Engineer: The nanobody covers a largely helical, greasy surface of a DUF2383 domain-containing protein from Paenibacillus, along with a neighbouring loop.

The target is: MLVFMKANLEKYILFLHELKLESKDSRVRSRFKKVLVEHYQQFQEEMHELKEQHMLKNEDGSFVMRNRAMVPRDVHKLQHELQELLEEKVLIEATGERLPTLQGINQILQQCTLQLEGETADVYDELCEQFEQYTE

The starting binder is: QWQLVESGGGLVQAGGSLRLSCTASGFPFRFYIMGWYRQTAGNEREWVAFITTGGSTNYADSVKGRFTISRDNAKNTVYLQMNSLKPEDTAVYYCAAYFPGINFLSWGQGTPVTVSS

Here is the predicted structure of the unmutated complex.
């Protein structure tokens, strides 16, 4: 079972997107990337709803701005709900047709030849820890 | 609870240095852009510096080359190293946390800095 924080999905999607892969492996990468993108799109909608629910608006529908940032109706309520959303996790089961895809991602990660530094290296390490159990 | 707590302010002679710290608690610090603003009496808060989640930094022109922002995600702490201080740097310095997904900015209570000539 894979466990991702919703707030981390974008960095994993971007890492997978940038991999240079032969056609078979590129199809495996794209299949898994689609799963992450679907969850990320839901997360983006939840963020949009949070903004609409909590931020003050002017009469013309534009957001009230102070110090180049939006102004919430109730700072403490927004902070609490934002914290809960940022800490939410996605669980991805390794059942049925998905197992071969996860095994393929593990193989891709093990064969990765990118020169990695900084946050990109951390992203790679995090993905490897999630996928290492899915050996063929 | 959600908190940002600044420390390290004080009185210093022109040309001197101070290091401000801001410790965050009660929220997932690593997802926030962290920054420093400052405010003099009767004026709006002025942006000083920010540091992204990935560590990229930006500075206001008035402090570029003299101030350095850094962060330690393991300690939930952001720092502002202030060198070559000038009397015009005198202000209350506020730590700020910014979440760009909803354009939300949160503040600490501030730490006063006085630079004497």
């Amino acid at each position: 079972m894979l466990v991702f924080m919703k707030a981390n999905l974008e960095k994993y999607i971007l890492f997978l997107h940038e991999l240079k892969l032969e056609s078979k492996d590129s199809r495996v990468r794209s299949r898994f990337k689609k799963v992450l993108v679907e969850h990320y799109q839901q997360f983006q909608e939840e963020m949009h709803e949070l903004k609409e629910q909590h931020m003050l608006k002017n009469e013309d529908g534009s957001f009230v701005m102070r110090n180049r940032a939006m102004v919430p109706r109730d700072v403490h309520k927004l902070q609490h709900e934002l914290q809960e959303l940022l800490e939410e996790k996605v669980l991805i089961e390794a059942t049925g047709e998905r197992l071969p895809t996860l095994q393929g991602i593990n193989q891709i990660l093990q064969q990765c030849t990118l020169q990695l530094e900084g946050e990109t290296a951390d992203v790679y390490d995090e993905l490897c820890e999630q996928f290492e159990q899915y050996t063929e | 609870q959600w908190q940002l707590v600044e420390s390290g302010g004080g009185l210093v002679q022109a040309g001197g240095s101070l290091r401000l710290s801001c410790t965050a608690s009660g929220f997932p610090f690593r997802f926030y852009i962290m920054g420093w603003y400052r405010q003099t009496a009767g004026n709006e808060r002025e942006w000083v510096a920010f540091i992204t989640t990935g560590g990229s930094t930006n500075y206001a022109d008035s402090v570029k080359g003299r101030f350095t922002i850094s962060r330690d995600n393991a300690k939930n702490t952001v720092y502002l190293q202030m060198n070559s201080l000038k009397p015009e740097d005198t202000a209350v310095y506020y730590c700020a946390a910014y979440f760009p997904g909803i354009n939300f900015l949160s503040w600490g209570q501030g730490t006063p800095v006085t630079v004497s000539s």

How are its variants judged?

Analyst: Each is compared with the parent, the best design so far. All structures and outcomes here come from prediction rather than measurement. Numbering is sequential along each chain, not an antibody scheme.

Engineer: In the binder's CDR3, Tyr98 has no stable target contact and Ser106 just grazes target Gln79. Is the Y98M, S106Q variant predicted to bind worse than the parent?

Analyst: Yes, it is worse, and it cannot be placed reliably on the target. Such sparse original contacts don't explain the loss.

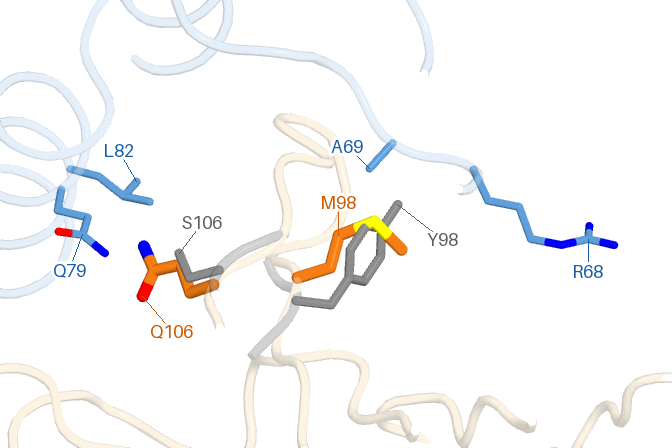
Y98M and S106Q near target Ala69, Gln79 and Leu82, with old side chains gray, new ones orange and target residues blue. Only one of the repeated predictions is pictured each time, with dashes for its possible hydrogen bonds; the text goes by what most predictions agree on, which may be fewer bonds.

Engineer: Phe31 in CDR1 touches target Met5, Ala7, Asn8 and Leu86. Ile102 in CDR3 sits among target Met47, Lys51, Met55, Leu78 and Leu82. How do F31M and I102Y affect the favourability of binding?

Analyst: It is predicted to fall sharply, with no dependable binding arrangement. Tyrosine may be too bulky for that hydrophobic pocket, though F31M could contribute.

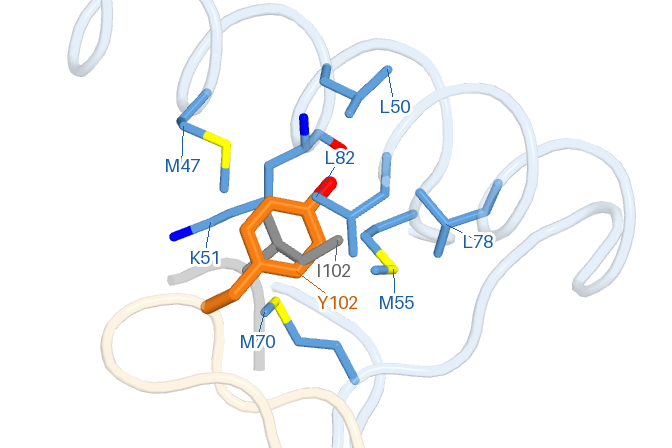
I102Y among target Met47, Met55, Leu78 and Leu82.

Engineer: Binder Arg30 lies near the similarly charged target Lys11, while Phe104 rests against target Met55, Pro72, Val75, Leu78 and Gln79. Do R30D and F104M make a better binder?

Analyst: No, a worse one by prediction. Asp30 finds no lasting partner, Met104 keeps only Leu78, and binder Pro28 leaves target Gln83. Losing the ring's broad packing probably outweighs any relief from charge repulsion.

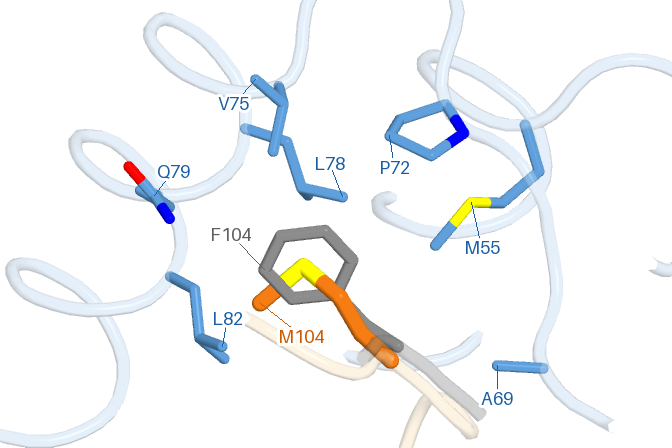
F104M beside target Met55, Pro72, Val75 and Leu78.

Engineer: Binder Gly101 has no regular partner. Asn103 touches target Ala69 and Met70, pairing backbones with the latter through a hydrogen bond. Do G101S and N103T strengthen binding?

Analyst: No, predicted binding weakens. Ser101 brushes target Met47, and Thr103 preserves the old contacts. Binder Arg30 gains a hydrogen bond to target Asn8, while Pro28 loses target Gln83. These shifts offer no clear cause.

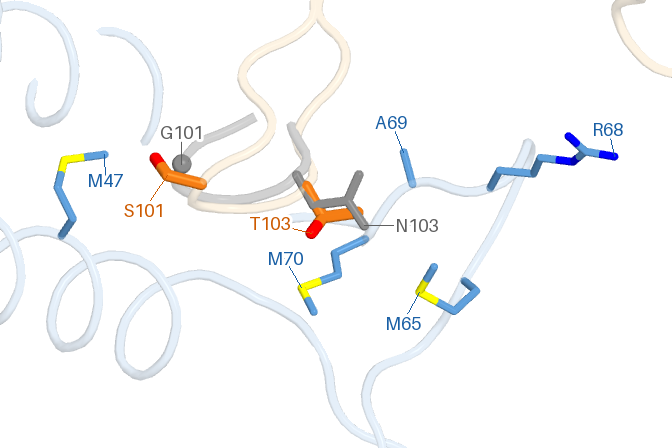
G101S and N103T near target Met47, Ala69 and Met70.

Engineer: F104Q replaces the binder's ring beside target Met55 and Leu78, and L105E replaces a leucine lying against target Ala69. In deciding what to keep, should we expect worse binding?

Analyst: Yes, worse than the parent, and no convincing pose emerges. Burying polar or charged groups against nonpolar residues costs them their water, which could count against either replacement.

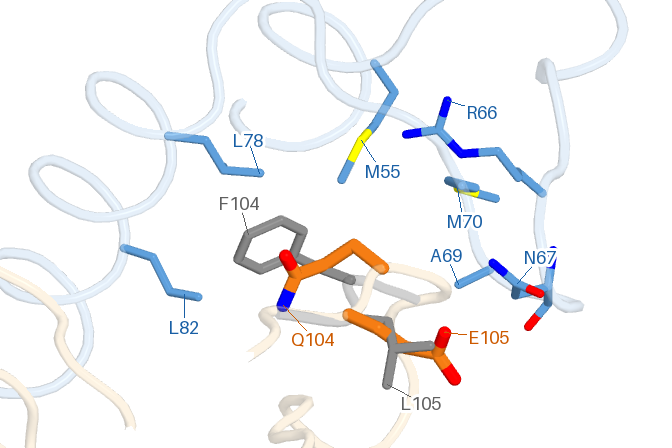
F104Q and L105E, laid onto the parent's pose, near target Met55, Ala69 and Leu78.

Engineer: Binder Phe99 contacts target Met47, Leu82 and Leu86, whereas Gly101 holds nothing steadily. Is the F99Q, G101S variant worse at binding?

Analyst: No, it is predicted to be better, and becomes the parent. Gln99 retains only Leu82, and Ser101 skims Met47. Reduced packing doesn't explain a gain, but it suggests that this position can do without an aromatic ring.

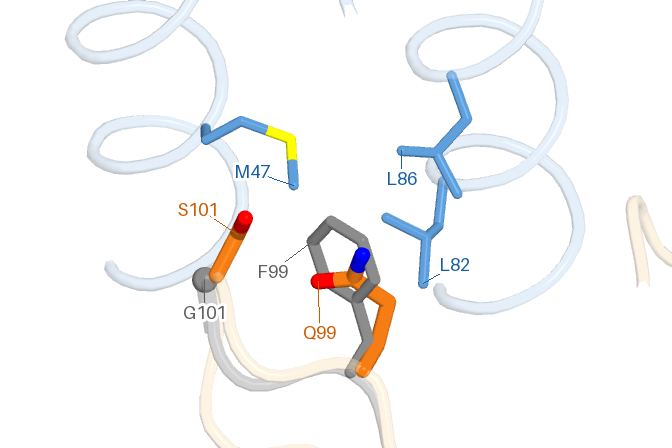
F99Q and G101S beside target Met47, Leu82 and Leu86.

Engineer: In this parent, Phe31 touches target Met5, Ala7 and Leu86, and Asn103 still pairs with target Met70. What do F31N and N103Y do to the favourability of binding?

Analyst: It goes up in the prediction, so both carry forward. Asn31 rests on Ala7 and hydrogen-bonds to its backbone and to target Asn8. Tyr103 keeps the Met70 packing and backbone bond. Binder Gln99 picks up target Met47 and Arg30 nears target Lys11, while Pro28 and Trp107 lose target Gln83 and Asn67 respectively. A small amide may suit the polar edge around Asn8, but either replacement could be responsible.

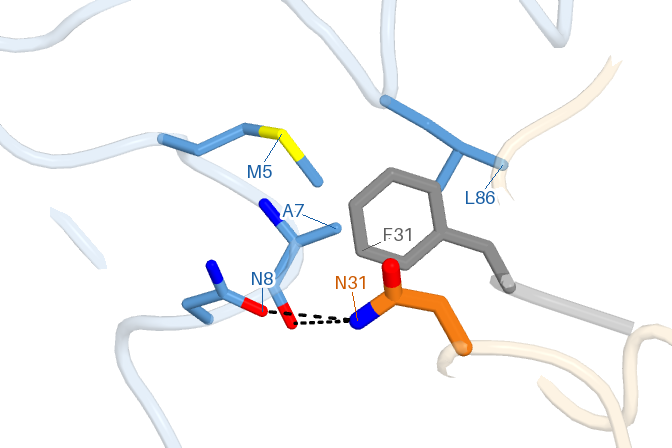
F31N beside target Met5, Ala7, Asn8 and Leu86.

Engineer: Binder Arg30, although near Lys11, now has a salt bridge to target Glu119, and Asn31 has those hydrogen bonds. Do R30I and N31R improve the binder?

Analyst: No, it is predicted to be far worse. Ile30 has no stable contact. Arg31 still touches Ala7 and bonds to Asn8, but lacks the backbone bond, and binder Ile102 slips from target Met55 and Leu78. The lost salt bridge and loosened pocket may both matter.

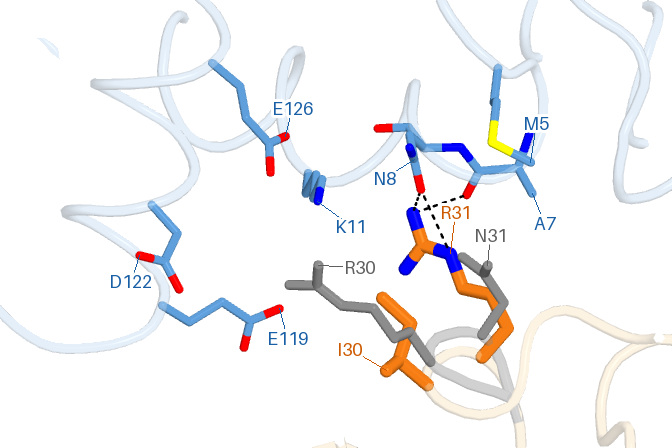
R30I and N31R near target Ala7, Asn8, Lys11 and Glu119.

Engineer: Binder Gln99 lies against target Met47 and Leu82, and Tyr103 against Met70. Do Q99F and Y103D tighten binding?

Analyst: No, computed binding gets weaker. Phe99 meets Met47 and target Leu86, and Asp103 keeps the Met70 contacts. Binder Ser101 and Ser106 gain hydrogen bonds to target Lys51 and Gln79, but Phe104 loses Leu82. A charge beside methionine may be costly, or glutamine may simply suit position 99 better.

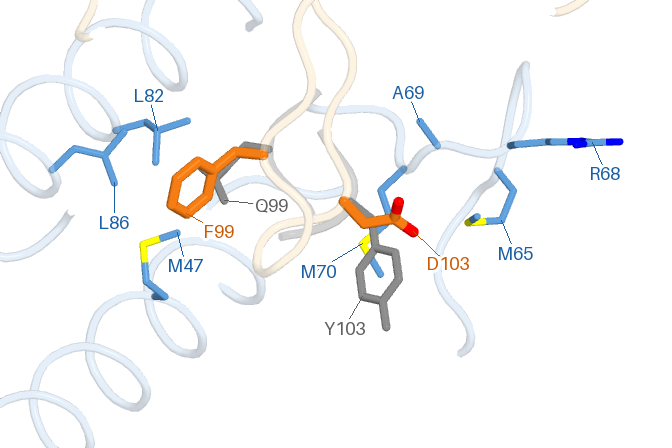
Q99F and Y103D near target Met47, Met70, Leu82 and Leu86.

Engineer: R30H replaces the arginine bridging to target Glu119, and I102L reshapes the side chain among target Met47, Lys51, Met55, Leu78 and Leu82. Should this variant bind worse?

Analyst: Yes, it is expected to fall below the parent. Leu102 gains target Leu50 but gives up Met55 and Leu78. His30 takes over the hydrogen bonds to target Ala7 and Asn8 from Asn31. The pocket may be sensitive to branching, though the CDR1 rearrangement clouds that inference.

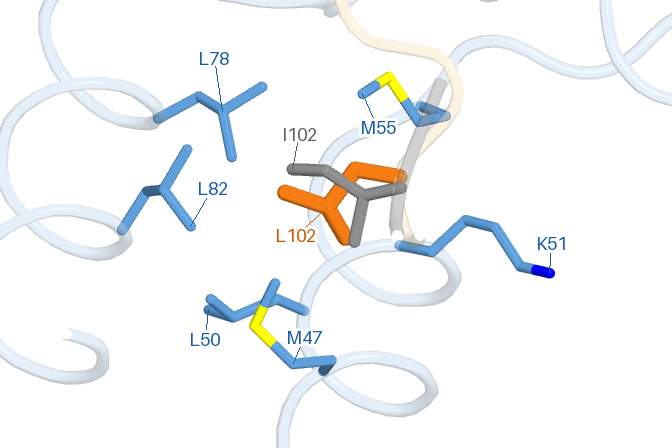
I102L among target Met47, Leu50, Met55 and Leu78.

Engineer: The parent's Phe104 spans target Met55, Pro72, Val75, Leu78, Gln79 and Leu82, while Ser106 only brushes Gln79. Is the F104Q, S106R variant a poorer binder?

Analyst: Yes, far poorer in the prediction, with no trustworthy placement. Both variants carrying Gln104 lose their pose, which suggests that the ring matters, although neither isolates it.

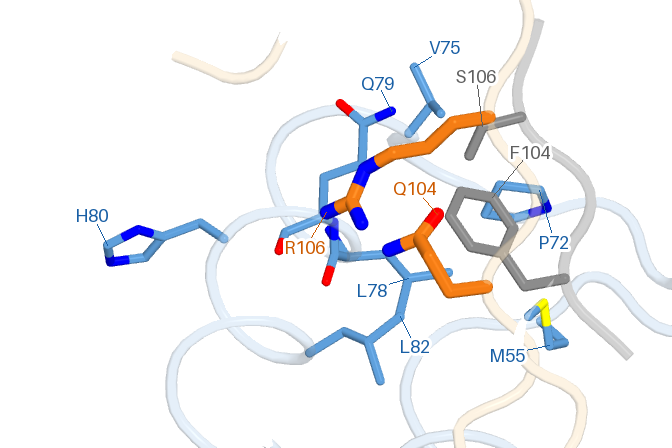
F104Q and S106R, laid onto the parent's pose, near target Pro72, Leu78 and Gln79.

Engineer: R30Y also replaces the partner of target Glu119, and I102E changes the residue between target Met47 and Leu82. How does the favourability of binding respond?

Analyst: It is computed to drop steeply, and the pose becomes uncertain. Burying a carboxylate among methionines and leucines is probably expensive, even with target Lys51 nearby.

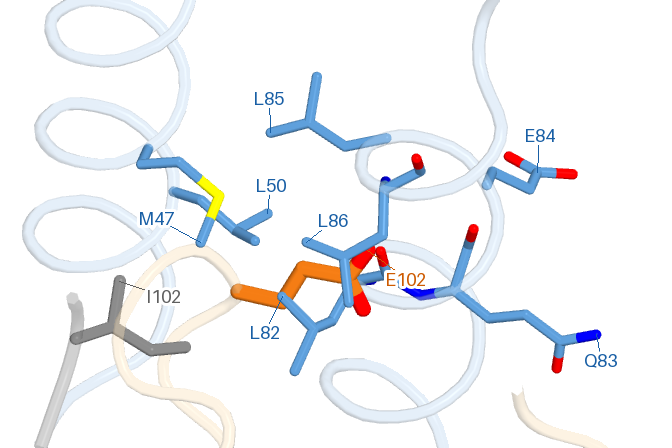
I102E, laid onto the parent's pose, near target Met47, Leu50 and Leu82.

Engineer: Binder Asn31 bonds to target Ala7 and Asn8, and Phe104 covers the patch around target Leu78. Do N31W and F104W make a better binder?

Analyst: No, a much worse one as modelled, without a reliable complex. Tryptophan may be too large at either site, so aromatic character alone seems no guarantee of a fit.

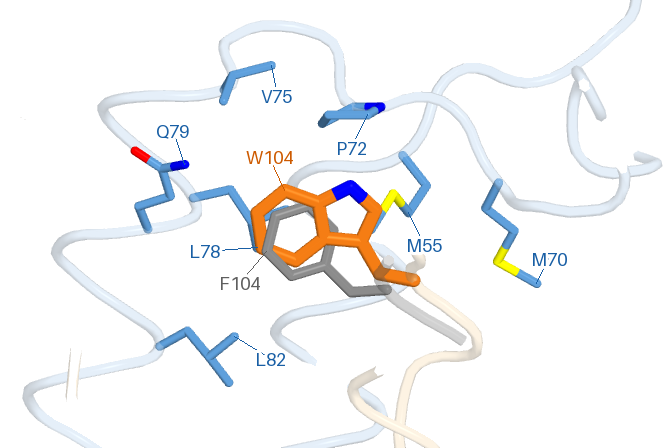
F104W beside target Met55, Pro72, Leu78 and Gln79.

Engineer: N31V removes the amide facing target Ala7 and Asn8, and I102W replaces the isoleucine in the target's Met47 pocket. Do they strengthen binding?

Analyst: No, predicted binding is far weaker, and no pose is credible. Valine's side chain cannot hydrogen-bond, and tryptophan, like tyrosine earlier, may overfill the pocket.

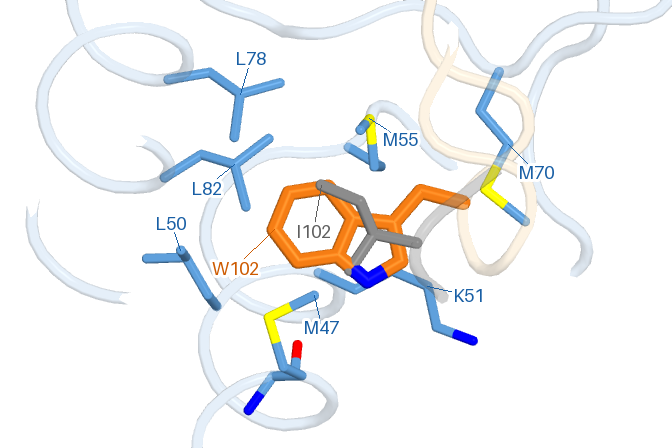
I102W among target Met47, Leu50, Met55 and Leu82.

Engineer: Binder Pro28 in CDR1 touches target Leu86, and the Phe104 ring reaches from target Met55 to Gln79. Should the P28N, F104Y variant bind worse than the parent?

Analyst: No, it is expected to bind better, and both replacements stay. Tyr104 keeps target Met55, Pro72, Leu78 and Gln79, loses Val75 and Leu82, and adds a hydrogen bond to Gln79. Asn28 lightly touches target Met5, Gln83 and Glu87. Binder Trp2 and Tyr32 gain target Gln83 and Leu82 respectively, Arg30 moves away from target Lys11, and Asn31 loses its hydrogen bonds, so those appear dispensable. A similar ring with an added hydroxyl plausibly helps, though P28N may share the credit.

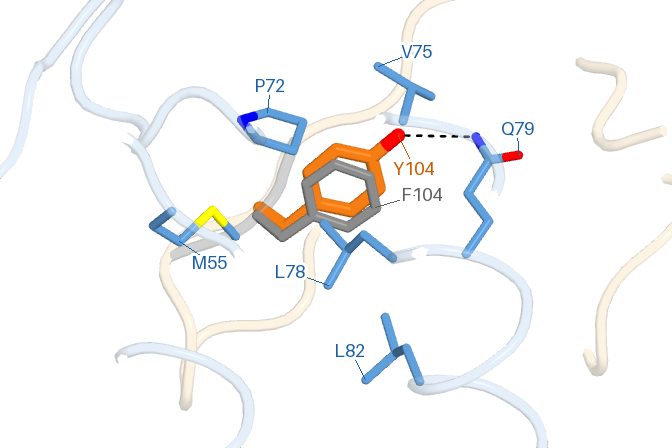
F104Y beside target Met55, Pro72, Leu78 and Gln79.

Engineer: Which design is best overall?

Analyst: That one, combining P28N, F31N, F99Q, G101S, N103Y and F104Y. It is predicted to bind far better than the start, with moderate confidence in its interface.

Its sequence is: QWQLVESGGGLVQAGGSLRLSCTASGFNFRNYIMGWYRQTAGNEREWVAFITTGGSTNYADSVKGRFTISRDNAKNTVYLQMNSLKPEDTAVYYCAAYQPSIYYLSWGQGTPVTVSS

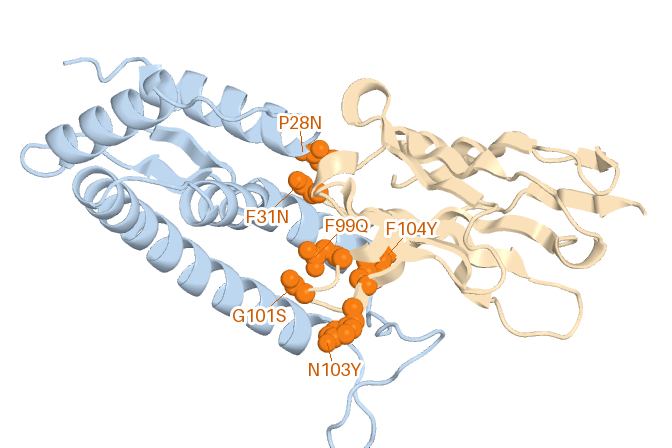
The final complex, with the target pale blue, the binder pale orange and side chains that differ from the start as orange spheres.

Engineer: What does this target want from a binder?

Analyst: The predictions favor a CDR3 that fits the hydrophobic surface around target Met47, Met55, Leu78 and Leu82. That means isoleucine at binder position 102 and a single aromatic ring at 104, where tyrosine can also bond to target Gln79. Position 103 pairs with target Met70 through its backbone and accommodates tyrosine. Around that core, they favor modest polar residues such as Asn31 and Gln99, with Arg30 retained and Trp2, Tyr32 and Leu105 supplying further packing.

They disfavor bulky or charged residues at 102, loss of the ring or tryptophan at 104, and replacement of Arg30. Because every variant carries paired replacements, these preferences for single positions remain inferences.